# Reading an antibody interface on pullulanase

The surface this antibody covers on a Bacillaceae pullulanase consists of strands, neighbouring loops and a short stretch of helix. It is rich in aspartate and glutamate, with hydrophobic side chains scattered among them.

The target, possibly a single domain of the enzyme: MIITGHTMEELKDPTGILSGSRHEMMLAIEVPEDDEMYSESGLYIKAIFVQDGDESRIAQYQIIERDSESILDFELEEDEEAQLLQYCKEAVTN

The starting antibody Fv: VH: QVQLVQSGAEVKKPGASVKVSCKASGYTSTNRMLNWMRQAPGQGLEWMGWIMIGLGETTYADKFQGRVTFTLDTSISTAYMELSRLRSDDTAVYYCARSGSRIPGFAYWGQGTLVTVSS VL: DVVMTQSPLSLPVTLGQPASISCRSSQSLVNSKGKSYLHWYLQKPGQSPQLLIYLASKRASGVPDRFSGSGSGTDFTLKISRVEAEDVGVYYCMQNLHLPRTFGQGTKLEIK

Co-folded model of the target and the binder:
Amino acid sequence: MIITGHTMEELKDPTGILSGSRHEMMLAIEVPEDDEMYSESGLYIKAIFVQDGDESRIAQYQIIERDSESILDFELEEDEEAQLLQYCKEAVTN
Amino acid sequence: QVQLVQSGAEVKKPGASVKVSCKASGYTSTNRMLNWMRQAPGQGLEWMGWIMIGLGETTYADKFQGRVTFTLDTSISTAYMELSRLRSDDTAVYYCARSGSRIPGFAYWGQGTLVTVSS
Amino acid sequence: DVVMTQSPLSLPVTLGQPASISCRSSQSLVNSKGKSYLHWYLQKPGQSPQLLIYLASKRASGVPDRFSGSGSGTDFTLKISRVEAEDVGVYYCMQNLHLPRTFGQGTKLEIK
Repeated sequence: MIITGHTMEELKDPTGILSGSRHEMMLAIEVPEDDEMYSESGLYIKAIFVQDGDESRIAQYQIIERDSESILDFELEEDEEAQLLQYCKEAVTN
Repeated sequence: QVQLVQSGAEVKKPGASVKVSCKASGYTSTNRMLNWMRQAPGQGLEWMGWIMIGLGETTYADKFQGRVTFTLDTSISTAYMELSRLRSDDTAVYYCARSGSRIPGFAYWGQGTLVTVSS
Repeated sequence: DVVMTQSPLSLPVTLGQPASISCRSSQSLVNSKGKSYLHWYLQKPGQSPQLLIYLASKRASGVPDRFSGSGSGTDFTLKISRVEAEDVGVYYCMQNLHLPRTFGQGTKLEIK
């Protein structure tokens, strides 16, 4: 999996109940053409990235097909989730 | 490797609520969607909605909106489906299910929980 | 909602003979690359549904090669080249491109 670009938006918590910061990340991704998940129109991941003190995590994600905007029932593999987390960490610090 | 184990059968009266559990085992360290379905006796399968295992965000089929609640207890890897204001036509087997990494169909199903609603 | 219509609803078959089940959707299940988000399940008597075919044509792990799926868009077929006694049960198609996710009514396969 290759992450080819992103947009992000900080999610404000007006209640102050949730600790840490949250960003909605929209990540353009590519997978090999022989991957079950491959789509010629492209894929993106909608993720909620949470930072709380020294800890960072992907709270949730959805894999979305670009043309149809359909939420696909695929799951990322462990190395792909690690890649997503690392990318989001770098994106918010740059 | 993933197993979904559901709570046992329940008998309820009309107007009551029921809460069915679905405990995941295996390597489920990532955020995933857990789907809930039901099947009335002698009938087909009906999708009720999903819960996202991370933040517990839910999507409900319109038919169940307002009567069903999906929740999580991540400390014990368990999801719950609560259906309120039960009617006799809510008698069904209730299933939890999820997809695989590169298998977008529901590859893993719980064993089912029979809920009987009778006066 | 996408309506999934199966045919036939009852399918008596002689052991060793082929069987064919049709599923039609009210909307296209094809993404931009021609992958169809149509899946087939078998529910054996007294059991949970089990995935047989995903993405219209791909066999799930452990599914015998006598099962095959075909079709694209709105019209899909599940075929069993030679029916065995263990194939008895109810077959469902399901789509998960659109919300809500929807199932066909089921096809009950019986040995006659």

The prefixes H: and L: mark the binder's heavy and light chains, each numbered sequentially, and residues without a prefix belong to the target. Each round makes swaps in the template, the best design so far. All structures and outcomes here are computed, and none has been measured.

## Round 1: H:N31S/H:R102S/L:Y37R

H:Asn31 touches Ile58, Gln60 and Tyr61, H:Arg102 forms salt bridges with Asp35 and Glu80, and L:Tyr37 rests against Leu72 and Phe74. How does a variant with all three replaced fare?

Result: It is predicted to fare worse. No reliable pose emerges, so the lost salt bridges and aromatic packing are only suspects.

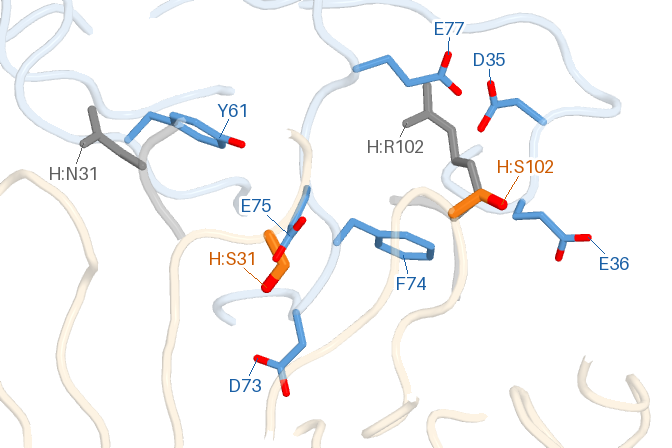
H:R102S/H:N31S laid onto the earlier pose near Asp35, Tyr61 and Glu75, with old side chains gray, new ones orange and target residues blue. Throughout, dashed lines are the polar contacts of just the one model drawn; the text goes by what most predictions agree on, which may be fewer bonds.

## Round 2: H:R102K/H:P104K/L:R101N

H:Arg102 and H:Pro104 both contact Phe74, while L:Arg101 pairs with Asp73 and hydrogen-bonds to the Ile71 backbone. Should these swaps count as a gain in binding?

Result: No, predicted binding falls. The complex cannot be modelled with confidence, and no single swap can be blamed.

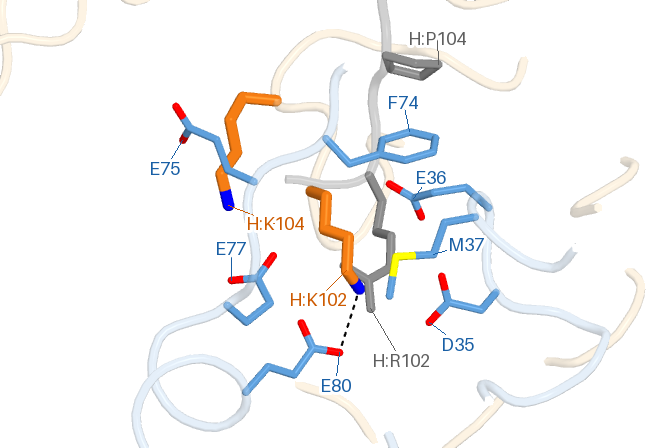
H:R102K/H:P104K near Asp35, Phe74 and Glu80.

## Round 3: H:S101W

H:Ser101 hydrogen-bonds to Glu77 and, backbone to backbone, to Glu75. Is a bulky tryptophan likely to gain or lose affinity?

Result: Likely neither; predicted affinity holds, and the template stays. Tryptophan lies against Leu76 and Glu77 and bonds to Glu80, perhaps offsetting the lost backbone bonds to Glu75.

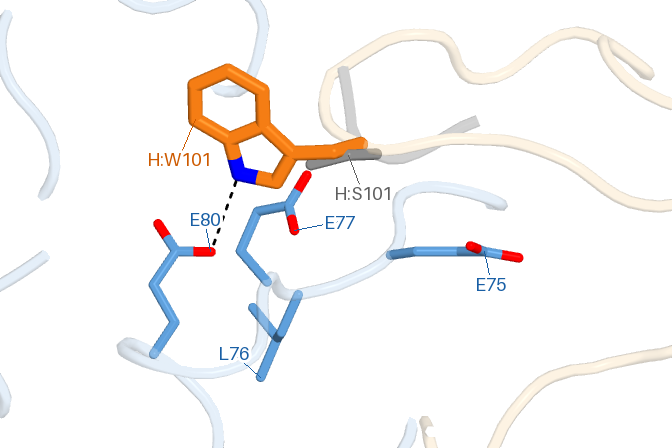
H:S101W beside Glu75, Leu76, Glu77 and Glu80.

## Round 4: H:R102K

H:Arg102 reaches the acids Asp35 and Glu80. How does lysine fare here when nothing else changes?

Result: About equally in the prediction, so arginine stays. Lysine keeps both salt bridges, suggesting that either positive side chain suits this spot and that round 2's loss involves the other swaps.

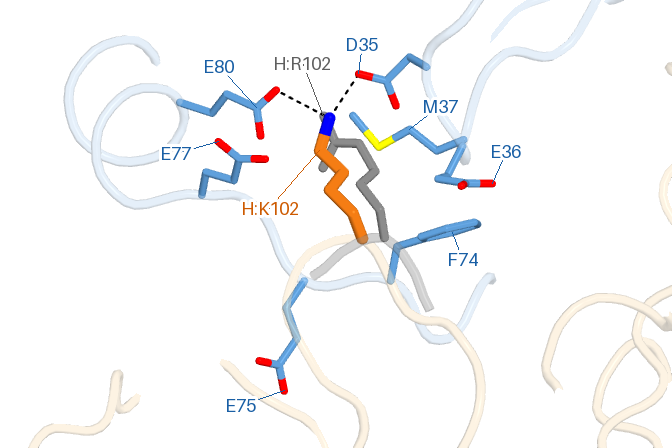
H:R102K among Asp35, Glu36, Met37 and Glu80.

## Round 5: H:N31W/H:P104Y/L:R101Y

H:Asn31 sits by Tyr61, H:Pro104 by Phe74 and L:Arg101 by Asp73. Do three aromatic replacements add binding?

Result: No, the variant is expected to lose binding, and its placement is uncertain. Crowding or the missing charge opposite Asp73 could contribute.

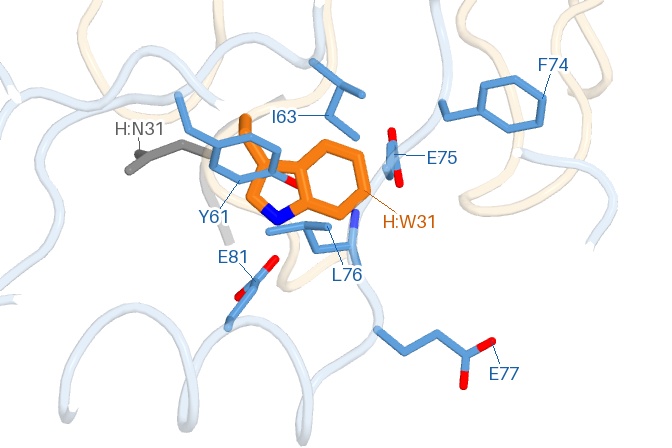
H:N31W laid onto the earlier pose near Tyr61, Glu75 and Glu81.

## Round 6: H:G54S/L:L97D

H:Gly54 grazes Ala59, and the backbone of L:Leu97 bonds to Ser70. Will affinity rise or fall with serine and aspartate?

Result: It is predicted to fall. There is no dependable pose to explain why, though an added carboxylate may be unwelcome on so acidic a surface.

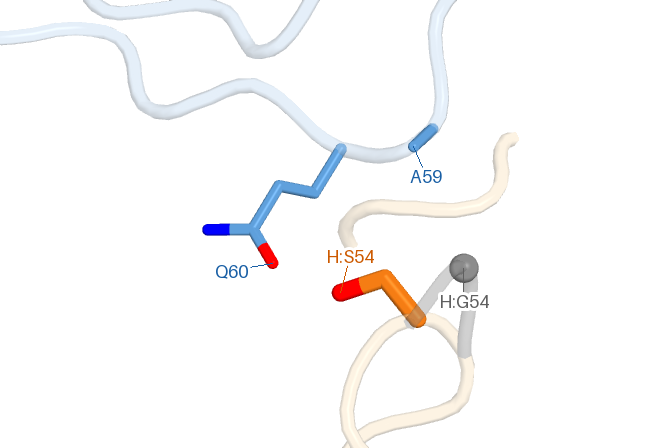
H:G54S beside Ala59 and Gln60.

## Round 7: L:N31I

L:Asn31, in the light chain's first binding loop, touches Glu65 and hydrogen-bonds to it. How does isoleucine, whose side chain cannot make that bond, compare?

Result: It fares far better in the prediction and becomes the template. Isoleucine still touches Glu65, while nearby lysines lose contacts with Tyr38 and Asp35. These changes do not explain so large a gain; the branched, nonpolar side chain may help seat the loop.

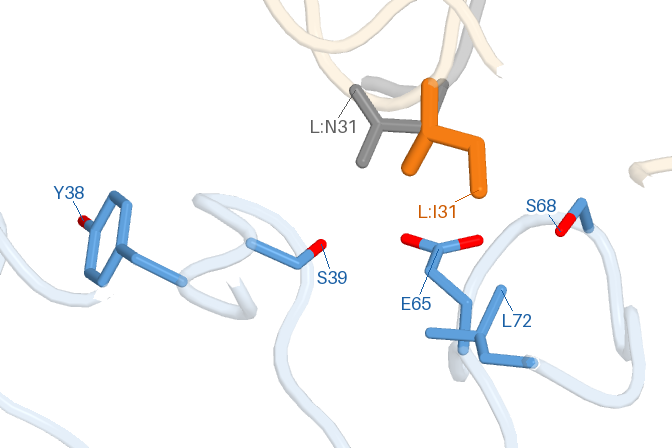
L:N31I near Tyr38, Glu65 and Leu72.

## Round 8: H:M52Q/H:S101A/L:I31T

H:Met52 lies across Gln60 and Gln62, H:Ser101 holds the Glu75 backbone, and L:Ile31 meets Glu65. Is this a gain-of-binding variant?

Result: No, it loses predicted binding. Alanine and threonine keep their predecessors' contacts, but glutamine leaves Gln60, and H:Arg32 loses a salt bridge to Glu81. Making two nonpolar positions polar may be the cost.

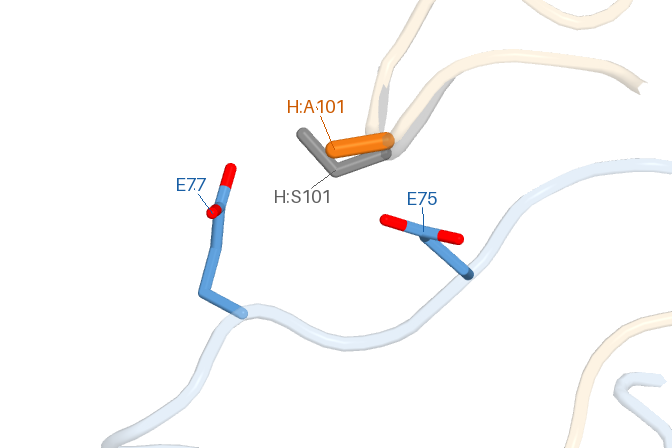
H:S101A beside Glu75 and Glu77.

## Round 9: L:K35T/L:R101H

L:Lys35 now only brushes the loop around Glu36, whereas L:Arg101 grips Asp73 and the Ile71 backbone. Which way is affinity likely to move?

Result: Down, by the prediction. Threonine stays marginal, histidine makes no lasting contact, and heavy-chain contacts around Asp73 rearrange. The lost salt bridge is a plausible cause, though it is not tested alone.

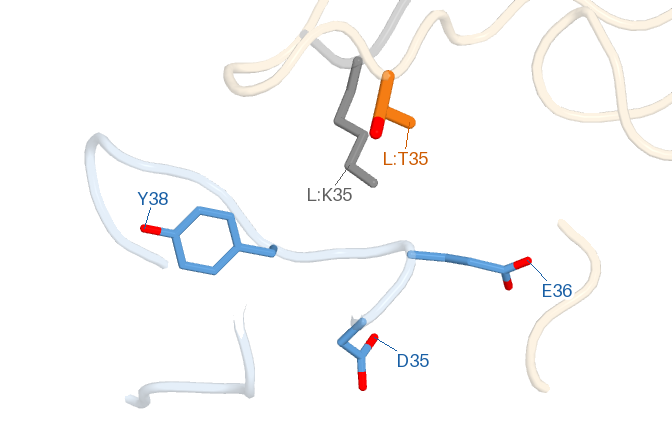
L:K35T near Asp35, Glu36 and Tyr38.

## Round 10: H:N31A

In this template, H:Asn31 makes only a glancing contact with Glu75. How does trimming it to alanine fare?

Result: About equally, as modelled, and the template is unchanged. Alanine settles against Gln60, which suggests that the amide is dispensable.

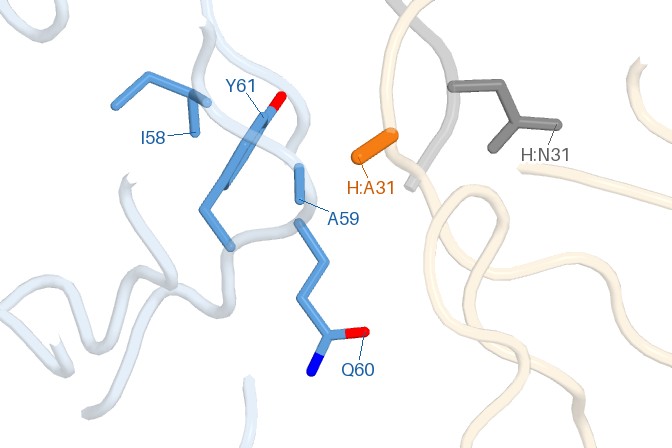
H:N31A near Gln60 and Tyr61, with the old binder laid onto the new pose.

## Round 11: H:R32Q/H:G100L

H:Arg32 leans on Tyr61 and pairs with Glu81, while H:Gly100 skims Asp73, Phe74 and Glu75. Should we expect glutamine and leucine to gain binding?

Result: Yes, predicted binding improves, and both swaps enter the template. Glutamine rests on Glu75, leucine hardly engages the target, and the H:Ser101 backbone gains a bond to Glu75. Together they may fit the loops more closely around that glutamate.

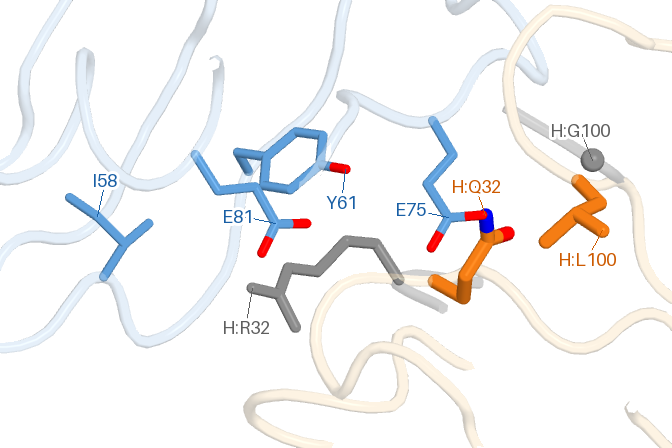
H:R32Q/H:G100L near Tyr61, Glu75 and Glu81.

## Round 12: H:L100A/H:S101G/L:K35H

H:Leu100 scarcely reaches Glu75, H:Ser101 bonds to Glu75 and Glu77, and L:Lys35 contacts Glu36 and the Asp35 backbone. Is affinity likely to be gained or lost?

Result: A gain is predicted, and all three swaps join the template. Alanine remains peripheral, and glycine keeps the backbone bonds to Glu75, which need no side chain. Histidine bonds to the Glu36 backbone, and L:Leu55 gains contact with Glu36 as L:Lys58 loses its salt bridge there. A snugger fit at Glu36 may help, but the credit cannot be divided.

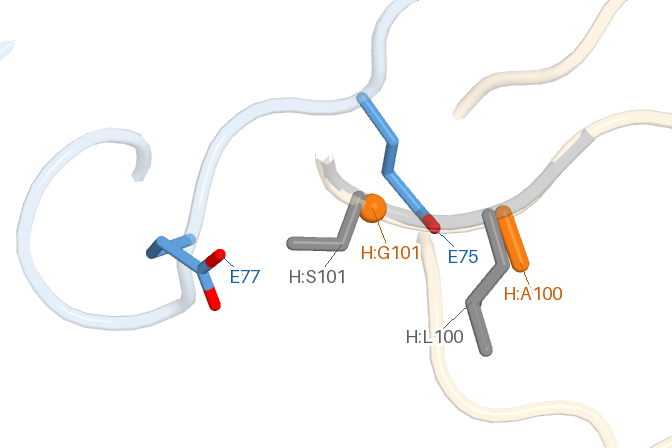
H:S101G/H:L100A beside Glu75 and Glu77.

## Round 13: H:M52Q/H:L55S/H:E57Y

In the heavy chain's second binding loop, H:Leu55 covers Ile48, Ala59 and Gln60, with H:Met52 and H:Glu57 also meeting Gln60. How does rebuilding this patch fare?

Result: Far worse, by the prediction. Serine bonds to Gln60 but abandons Ile48 and Ala59, glutamine shifts to the Tyr61 backbone, and tyrosine makes little contact. H:Met33 also leaves Ile71 and Asp73. The new hydrogen bonds apparently cannot repay the lost packing.

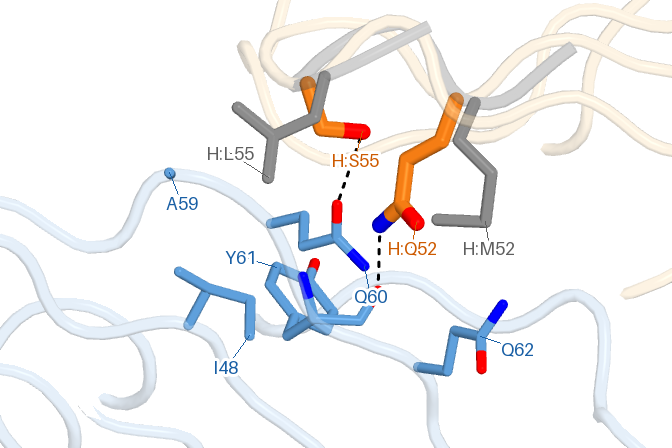
H:L55S/H:M52Q near Ile48, Gln60, Tyr61 and Gln62.

## Round 14: H:L55D

Now only H:Leu55 changes, at its seat on Ile48, Ala59 and Gln60. Does aspartate make a gain-of-binding variant?

Result: No, computed binding weakens. Aspartate bonds to Gln60 but gives up Ile48 and Ala59, suggesting that this nonpolar strand patch needs a nonpolar partner.

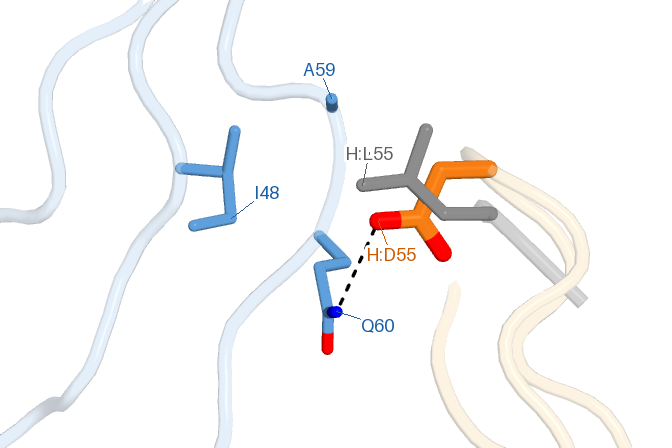
H:L55D beside Ile48, Ala59 and Gln60.

## Round 15: H:L55F/L:S32L

H:Leu55 covers the same patch, and L:Ser32 hydrogen-bonds to Ser41. Are two larger hydrophobic residues likely to raise or lower affinity?

Result: They are expected to lower it. Phenylalanine retains the old contacts, while L:Leu32 touches Ser41 without bonding to it. Either the missing bond or the ring's bulk could be responsible.

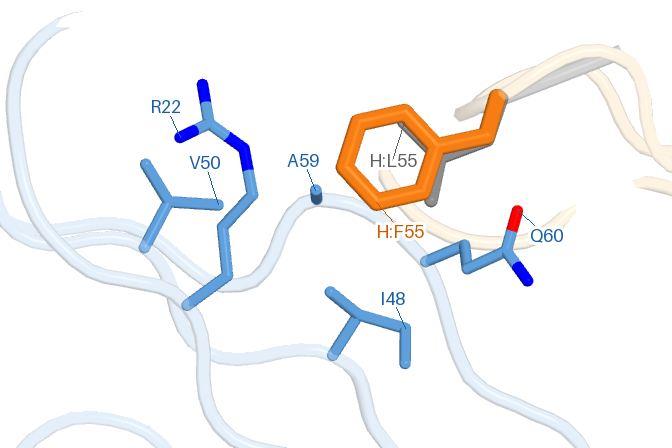
H:L55F among Arg22, Ile48, Val50, Ala59 and Gln60.

## Round 16: L:K33M/L:L55F

L:Lys33 just reaches Glu40, and L:Leu55 sits against Glu36. How do methionine and phenylalanine compare with the template?

Result: They fare worse in the model. Methionine stays marginal, the ring adds contact with Phe74, and L:Lys58 regains its salt bridge. However, L:His35 loses Glu36 and H:Pro104 loses Asp73, so the ring may be displacing useful neighbours.

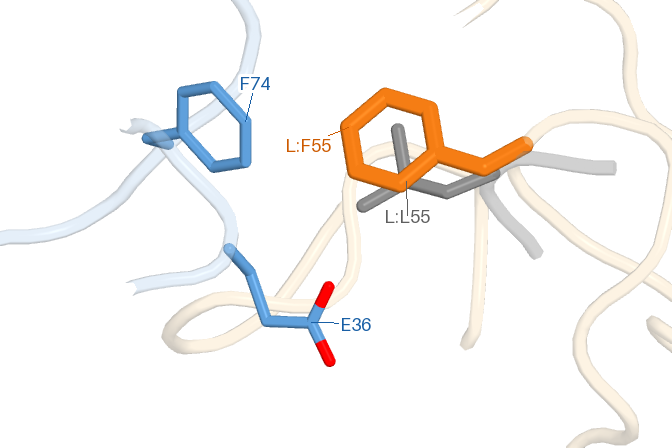
L:L55F with Glu36 and Phe74.

## Round 17: H:L55T/L:Y37P

H:Leu55 lies over Ile48 and Ala59, and L:Tyr37 over Leu72 and Phe74. Do threonine and proline bring a gain in binding?

Result: No, a large loss is predicted. Threonine holds only Gln60, and proline has no stable contact. Withdrawing from both hydrophobic patches probably matters, and proline may also distort its loop, where L:Ser32 loses its bond to Ser41.

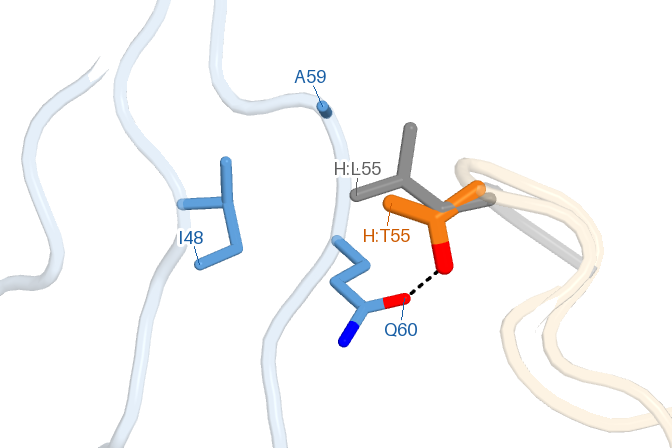
H:L55T beside Ile48, Ala59 and Gln60.

## What this target wants from a binder

The best design is the template from round 12, predicted to bind far better than the start. It carries H:R32Q/H:G100A/H:S101G/L:N31I/L:K35H.

Its sequence: VH: QVQLVQSGAEVKKPGASVKVSCKASGYTSTNQMLNWMRQAPGQGLEWMGWIMIGLGETTYADKFQGRVTFTLDTSISTAYMELSRLRSDDTAVYYCARSAGRIPGFAYWGQGTLVTVSS VL: DVVMTQSPLSLPVTLGQPASISCRSSQSLVISKGHSYLHWYLQKPGQSPQLLIYLASKRASGVPDRFSGSGSGTDFTLKISRVEAEDVGVYYCMQNLHLPRTFGQGTKLEIK

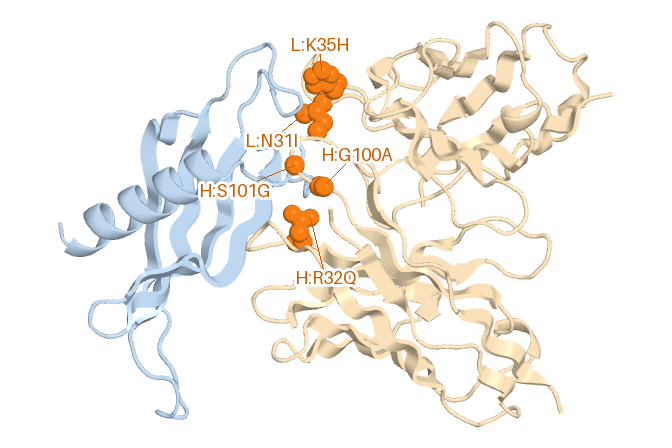
The whole final complex, with the target pale blue, the binder pale orange and side chains that differ from the start as orange spheres.

The predictions favor positive charge at particular sites: arginine or lysine at H:102 for Asp35 and Glu80, and L:Arg101 opposite Asp73, although the latter is only ever changed alongside other residues. H:Arg98, never swapped, pairs with Glu75. Charge is not needed everywhere, since H:Arg32 and L:Lys35 both disappear in improved designs.

They also favor hydrophobic cover, with H:Leu55 on Ile48 and Ala59 and L:Tyr37 on Leu72 and Phe74. Isoleucine at L:31, beside Glu65, gives the clearest gain from a single swap. Around Glu75, the favored combination is H:Gln32 with small residues at H:100 and H:101, where the backbone of H:101 does the bonding. At Glu36, it is L:His35 with L:Leu55.

The predictions argue against polar residues at H:55, against added acidic side chains at the positions tried, and against combinations that remove L:Tyr37 or L:Arg101. Extra bulk deserves caution too, because a side chain that adds a contact of its own can cost its neighbours theirs.